# Mutations in a minibinder designed against a YxiJ-like protein

The target was a YxiJ-like protein from Bacillales.

Target sequence: MAKNNKKTESAYNNRKIICFQTKKEQLQRKFHIEVKQLIDELMDRKQQTVAWLLYYSMKDQYPLDAVGFCLELWCNYCDEIDPIIDDERKYAASIELFVSKLLNRKEESKFDILYKYGLHKMYDPLTIKI

Starting binder sequence: MTEEEYEELAEEEYPSLSPSSRRVFDFVGRALKAKGLDLSKDELRELLEAFIFMYEIFSSEGFDSDDFGGDFALHMVRAFIKIVLRRQ

Modelled complex:
Amino acid sequence: MAKNNKKTESAYNNRKIICFQTKKEQLQRKFHIEVKQLIDELMDRKQQTVAWLLYYSMKDQYPLDAVGFCLELWCNYCDEIDPIIDDERKYAASIELFVSKLLNRKEESKFDILYKYGLHKMYDPLTIKI
Amino acid sequence: MTEEEYEELAEEEYPSLSPSSRRVFDFVGRALKAKGLDLSKDELRELLEAFIFMYEIFSSEGFDSDDFGGDFALHMVRAFIKIVLRRQ
């Protein structure tokens, strides 16, 4: 990787960085568009909020296929049940916890997941059954 | 997975499960078997443990008579099966 030094050499480094970041950014932008299309089909604002919570909480920590799977689970649940949502964070955390366990991920503990959704005070890690 | 392997899995898992968690285990196991997913014993164990884990977390929240954790877990099983079968 070329080193960033000055404006002129910065232009060269920006081309290299832009090319590498552009491919990753293009994939991420395409995925975002697909996610938005999926979420816009949800009939209820709280249902959409759950989906956006999942997307933004997971997109930088999980493969895009895993994020997409979580969103599909949520959309299928909403289509079948049309739930009354009292707390969007509980739904999002539940889906991430399920998929994280399914993928046998060791990078995020269940406490870490509950914490990032702000649910850690409701669930004592020492009393949560594994 | 054979019926014998399923029975072995149930014998291994039931002692650690509450009666309501056993109900979720039975429902999920039957649903996955009936839909013809070709899962090994270990794959089924991991999937069932993930569903039980989700159910128990939300059952412990004190959601009222609707038993939110159980109901949510069971409907997530249905959604999971639909997605997997659709992609086959």

All structures and binding outcomes described here were predicted computationally rather than measured.

## Step 1: F53M, E56N and F72I

For the binder mutations F53M, E56N and F72I, predicted binding was lower, and the starting design remained the template, the best design so far. F53 had rested against target L97 and K110, E56 had grazed target K129, and F72 had lain among target Y77, Y91 and I95. The mutant could not be placed reliably. Removing the aromatic rings may have weakened packing, but the individual effects were not separated.

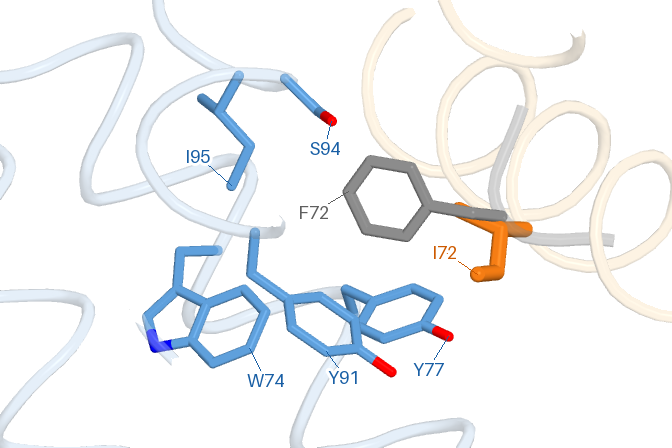
F72I with target Y77, Y91 and I95, showing the old side chain in gray, the new one in orange and target residues in blue. Here and below, any dashes link polar atoms that lie close in one sampled model; the description keeps to bonds found in a majority of the models.

## Step 2: K82R

The effect of K82R on predicted binding was roughly neutral, and it was not kept. In binder helix 4, lysine had only brushed target N76 and E80, whereas arginine formed a hydrogen bond to N76 and a salt bridge with E80. The cost of stripping water from these polar groups may have offset the new interactions.

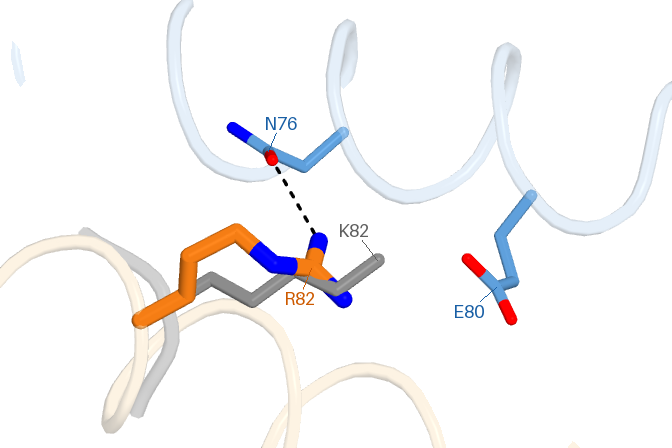
K82R with target N76 and E80.

## Step 3: M54N, I57W and H75V

As a result of M54N, I57W and H75V, predicted affinity fell, and the template was unchanged. M54 had contacted target F98, I57 target L97, and H75 target Y77 and I81. No dependable complex emerged for the mutant. A polar amide beside F98, a bulky indole beside L97 or the shorter reach of valine could each have contributed.

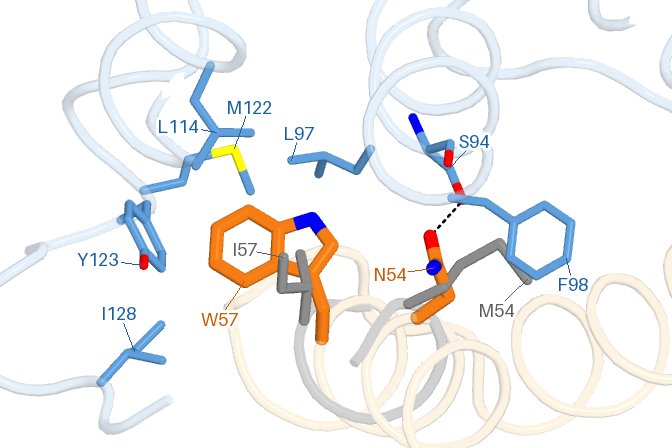
I57W and M54N with target S94, L97, F98, L114 and Y123.

## Step 4: K33L

For K33L, modelled binding was about steady, and the mutation was not adopted. Neither lysine nor leucine at this site in binder helix 2 touched the target consistently, which probably explains why removing the charge mattered little.

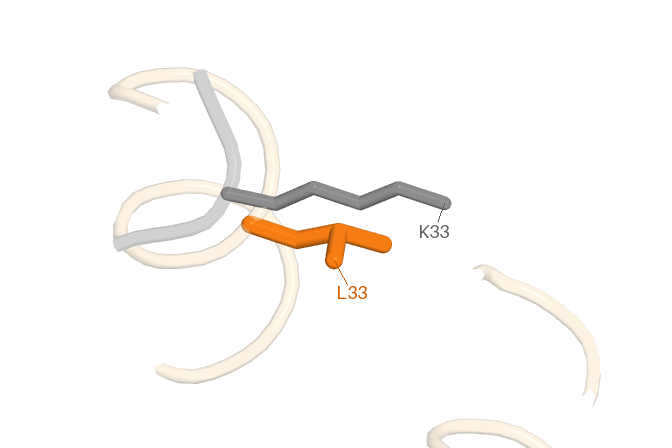
K33L, with no target residue near enough to be drawn.

## Step 5: E49I, F68V and I83Y

The combined effect of E49I, F68V and I83Y on computed binding was about neutral, so the template stood. Binder position 49 exchanged a salt bridge with target K101 for a faint contact with target I130. V68 only skimmed target Y77 and Y91, whereas F68 had leaned on Y91. Y83 retained target F69 but gave up the contacts of I83 with target E72, L73 and N76.

Elsewhere, binder I57 reached target K90 and L114, and binder H75 hydrogen-bonded to target E80, while the losses included the salt bridge from binder R87 to target E72. These changes may have cancelled out.

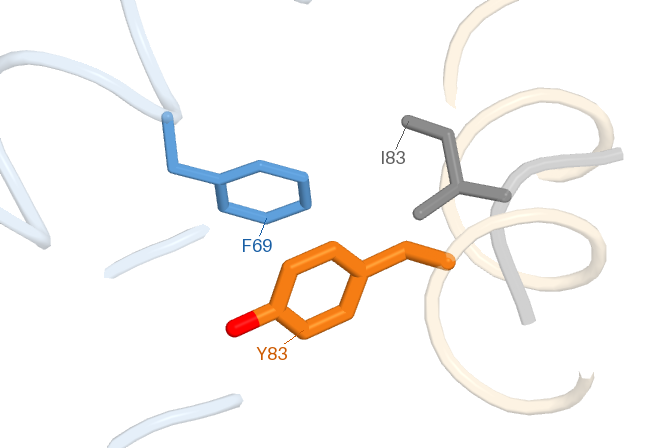
I83Y with target F69, the old binder superimposed on the new pose.

## Step 6: I57Y, R78N and F80L

With I57Y, R78N and F80L, predicted affinity declined, and the set was discarded. In the template, I57 had touched target L97, R78 had paired with target E80, and F80 had sat against target F69 and F98. The mutant's position on the target was uncertain, so its contacts could not show whether added bulk, lost charge or lost aromatic packing mattered.

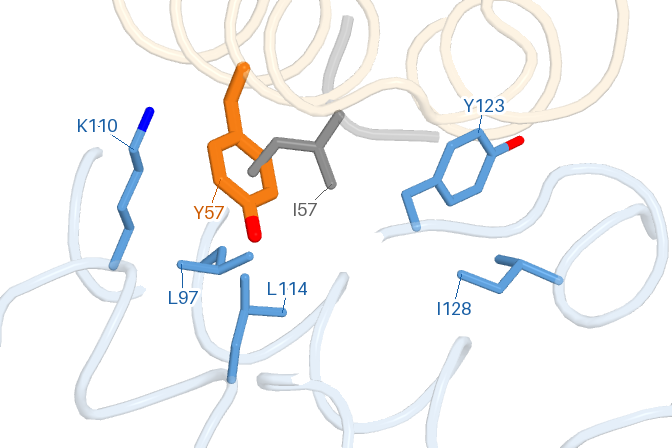
I57Y with target L97, K110, L114 and Y123.

## Step 7: I57E

For I57E, predicted binding was much higher, and this design became the template. In binder helix 3, isoleucine had contacted only target L97. Glutamate kept that contact and extended to target K110, L114 and Y123, forming a salt bridge with K110 and a backbone hydrogen bond with Y123. Binder F80 also reached target L73. Glutamate probably suited this mixed surface because its methylene groups could lie against the leucines while its carboxylate met the lysine.

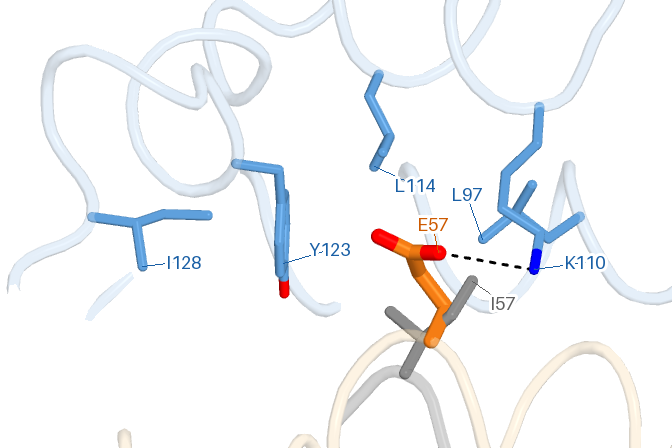
I57E with target L97, K110, L114 and Y123.

## Step 8: E46R, M76I and R87W

The effect of E46R, M76I and R87W on modelled binding was strongly negative, and the I57E template was retained. R46 settled against target L102, which E46 had only grazed, and I76 added target F98 to methionine's contacts with target L73, Y77 and I95. However, W87 lost the salt bridge to target E72 and found no lasting partner. Binder A79 and F80 also parted from target N76 and L73, respectively. These losses may have outweighed the added packing.

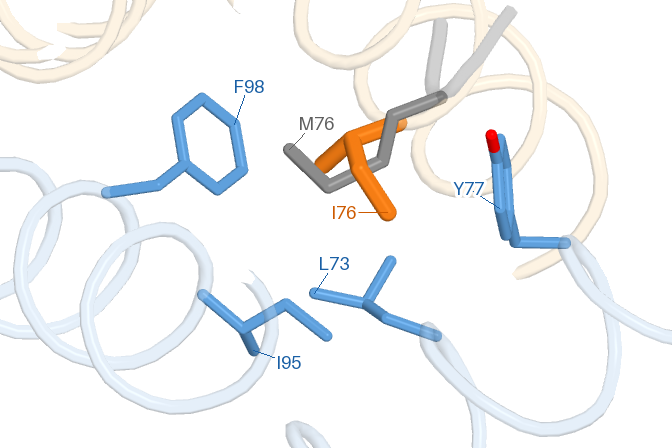
M76I with target L73, Y77, I95 and F98.

## Step 9: F68E

As a result of F68E, predicted affinity dropped sharply, and the template kept F68. The phenyl ring in binder helix 4 had lain against target K90 and Y91, whereas glutamate made no stable contact, even with the lysine. This patch appeared to favor a nonpolar partner for the tyrosine ring and the lysine's aliphatic stem.

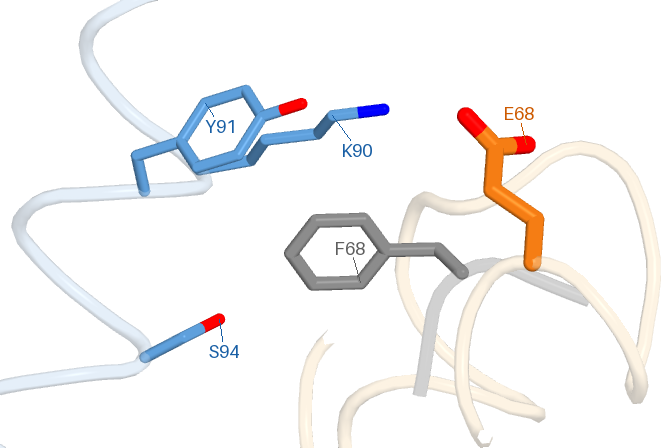
F68E with target K90, Y91 and S94.

## Step 10: A50L, H75F and F80Y

For A50L, H75F and F80Y, computed binding was much lower, and none was carried forward. A50 had fitted against target F98, K101 and L102, H75 against target Y77 and I81, and F80 against target F69, L73 and F98. Each mutation enlarged a side chain already in the interface, so crowding was plausible, but there was no trustworthy model of the complex to confirm it.

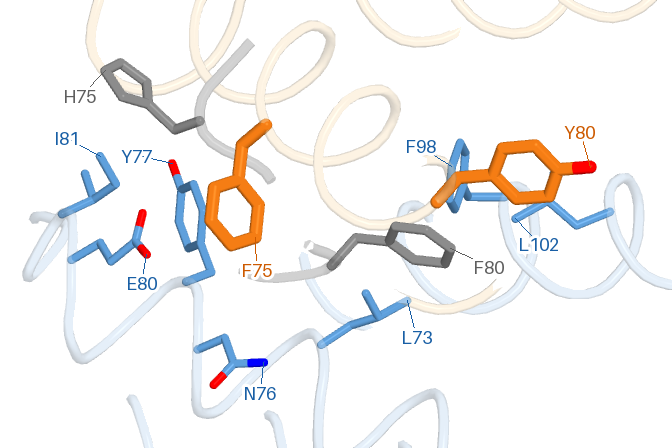
H75F and F80Y with target L73, Y77, I81 and F98.

## Step 11: E46R, S60A and I83T

The effect of E46R, S60A and I83T on predicted binding was positive, and all three joined I57E in the template. R46 replaced a marginal contact with target L102 by a hydrogen bond to its backbone. A60 gave up serine's slight contact with target Y123. T83 stayed against target F69 and E72, left target L73 and hydrogen-bonded to target N76.

Binder K82 and R87 gained packing with target N76 and F69, respectively, while binder F80 lost target L73. Arginine's reach and threonine's hydroxyl may have helped by satisfying polar groups beside hydrophobic ones, although no single mutation could be credited.

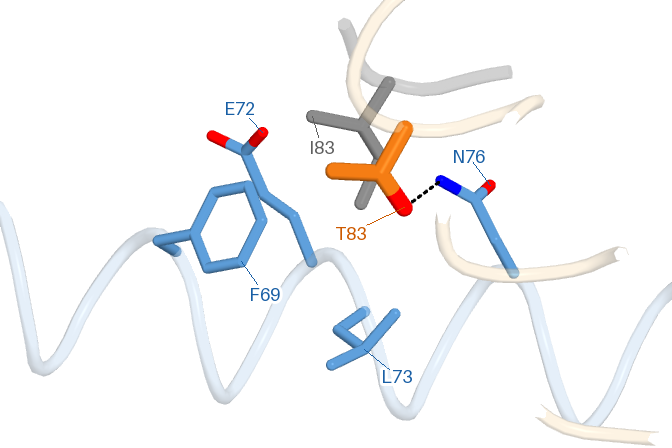
I83T with target F69, E72, L73 and N76.

## Step 12: E61L

As a result of E61L, modelled affinity decreased, and the mutation was dropped. E61 had had no regular partner, whereas leucine contacted target K90, L119 and Y123 and made a backbone hydrogen bond with Y123. Meanwhile, binder E57 lost target L114, and binder F58 lost target A93 and L97. The new contacts seemingly came at the expense of established packing along helix 3.

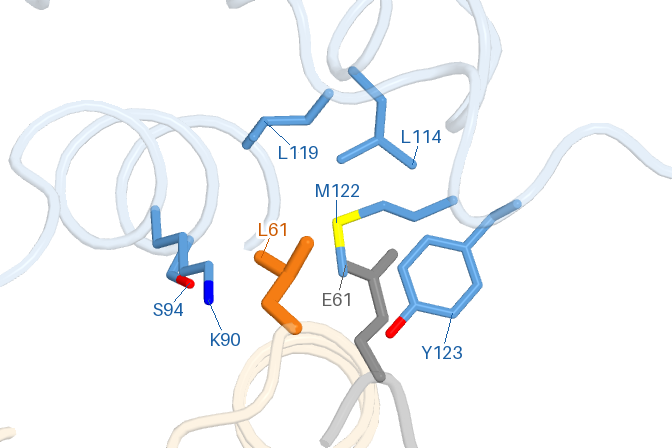
E61L with target K90, L114, L119 and Y123, the old binder overlaid on the new pose.

## Step 13: E61D, F63Q and F68D

For E61D, F63Q and F68D, predicted binding was far lower, leaving the template unchanged. D61 only brushed target K129, and binder loop position 63 had no persistent contact before or after. D68 lost the ring's packing with target K90 and Y91. Binder M54 also separated from target S94, and binder E57 lost packing with target L97 and K110. The resemblance to step 9 suggested F68D as a cause, without isolating it.

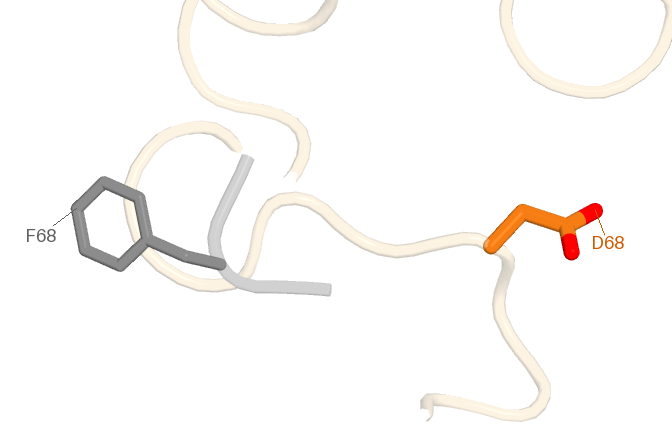
F68D, with the old binder overlaid on the new pose and no target residue close enough to show.

## Step 14: F53E

The effect of F53E on computed binding was strongly negative, and F53 was retained. Its ring had spanned target L97, K101 and K110, whereas glutamate engaged only K101, with which it formed a salt bridge. Despite some new contacts elsewhere, binder E57 lost target L97 and L114, and binder M54 lost target S94. An ion pair apparently could not replace the broad aromatic surface, even one helical turn from where glutamate had helped.

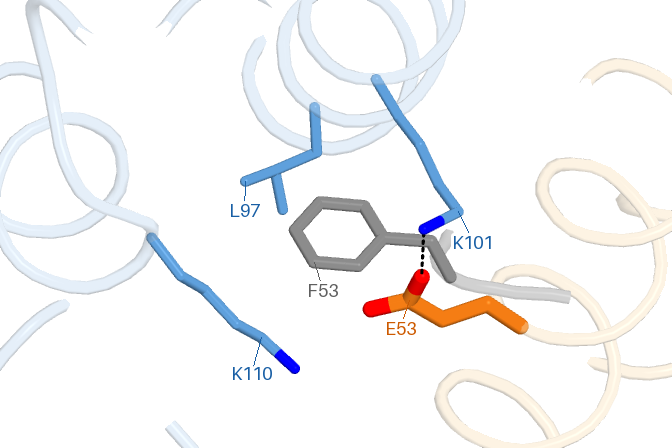
F53E with target L97, K101 and K110.

## Step 15: R87W

As a result of R87W alone, much predicted affinity was lost, and the template kept arginine. R87 had rested on target F69 and formed a salt bridge with target E72, whereas tryptophan held no consistent contact. The hydrogen bond from binder R86 to target N76 also disappeared. This supported a role for R87W in step 8. Because the salt bridge had been lost without net cost in step 5, the bulky indole may have carried a penalty of its own.

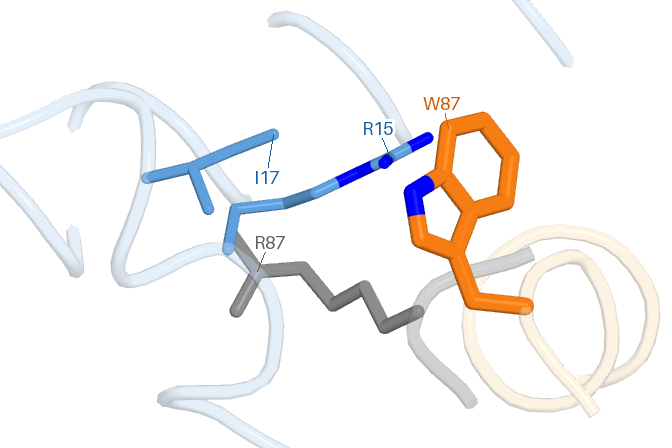
R87W with target R15 and I17, the old binder superimposed on the new pose.

## Step 16: F68E

For F68E, now made in the template from step 11, predicted binding was again much lower, and it was rejected. Contact with target K90 and Y91 vanished as before. Binder E57 also lost target L114, and binder F58 lost target A93 and S94. A new salt bridge from binder R87 to target D65 and packing of binder V84 against target F69 evidently did not compensate.

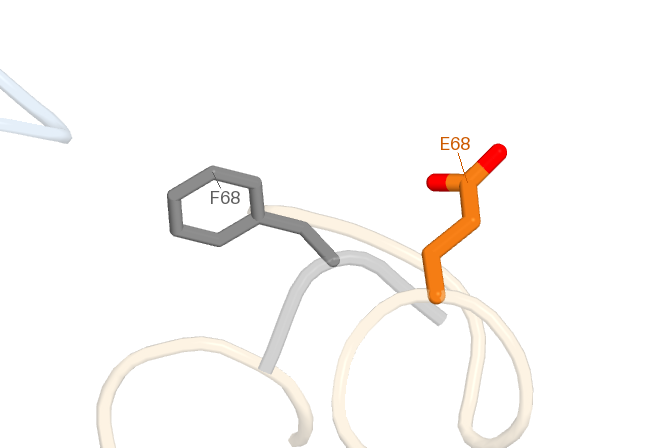
F68E, with the old binder superimposed on the new pose and no target residue within drawing range.

## Step 17: F68D

The effect of F68D alone on modelled binding was strongly negative, and the template stood. Aspartate likewise failed to engage target K90 and Y91. Binder F72 and K82 lost packing with target I95 and E80, respectively, although other contacts formed. Since valine had been tolerated alongside other mutations in step 5, placing an acid here may have mattered more than removing the ring.

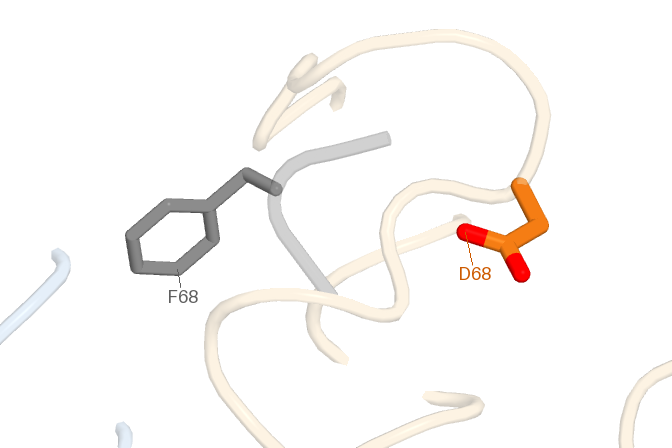
F68D, with the old binder laid over the new pose and no target residue near enough to appear.

## Step 18: L47T, E61L and G62S

With L47T, E61L and G62S, predicted affinity was reduced, and the set was not kept. T47 only skimmed target F98 and L102, whereas L47 had sat against L102. L61 contacted target K90, L114, L119 and Y123, and S62 in the binder loop grazed K90. Binder E57 and A60 gained interactions with target Y123, but, as in step 12, E57 lost target L114 and binder F58 lost target A93 and L97. This recurrence suggested that L61 competed with its neighbors, though L47T and G62S may also have contributed.

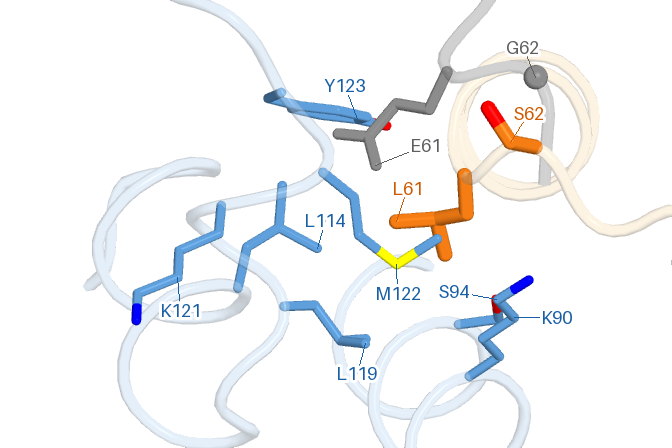
E61L and G62S with target K90, L114, L119 and Y123.

## The design carrying E46R, I57E, S60A and I83T

The best design was the template from step 11, which was predicted to bind far better than the starting design.

Final binder sequence: MTEEEYEELAEEEYPSLSPSSRRVFDFVGRALKAKGLDLSKDELRRLLEAFIFMYEEFSAEGFDSDDFGGDFALHMVRAFIKTVLRRQ

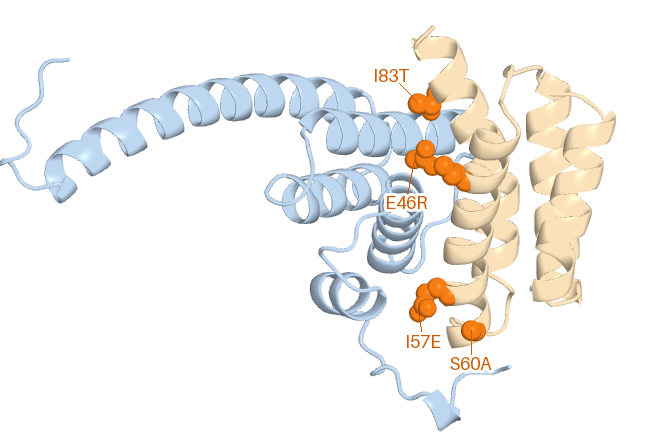
The whole final complex, with the target in pale blue, the binder in pale orange and side chains that differ from the start as orange spheres.

The predictions favored a largely hydrophobic face on binder helices 3 and 4. On helix 3, L47, A50, F51, F53, M54 and F58 covered the target surface around S94, L97, F98 and L102. On helix 4, F68, F72, H75, M76, A79 and F80 covered the region of target F69, L73, Y77, I81, Y91 and I95. Single mutations most clearly supported phenylalanine over an acid at binder positions 53 and 68.

Around this face, the predictions favored polar side chains that also packed, above all glutamate at binder position 57, facing target K110, and arginine at 87, facing target E72. Binder R46 and T83, hydrogen-bonded to the target L102 backbone and to target N76, were favored as a group with A60. The changes to avoid were acids at binder positions 53 and 68, tryptophan at 87, leucine at 61, and joint enlargement of 50, 75 and 80. Added contacts tended not to improve predicted binding when they displaced the existing packing of binder E57 and F58.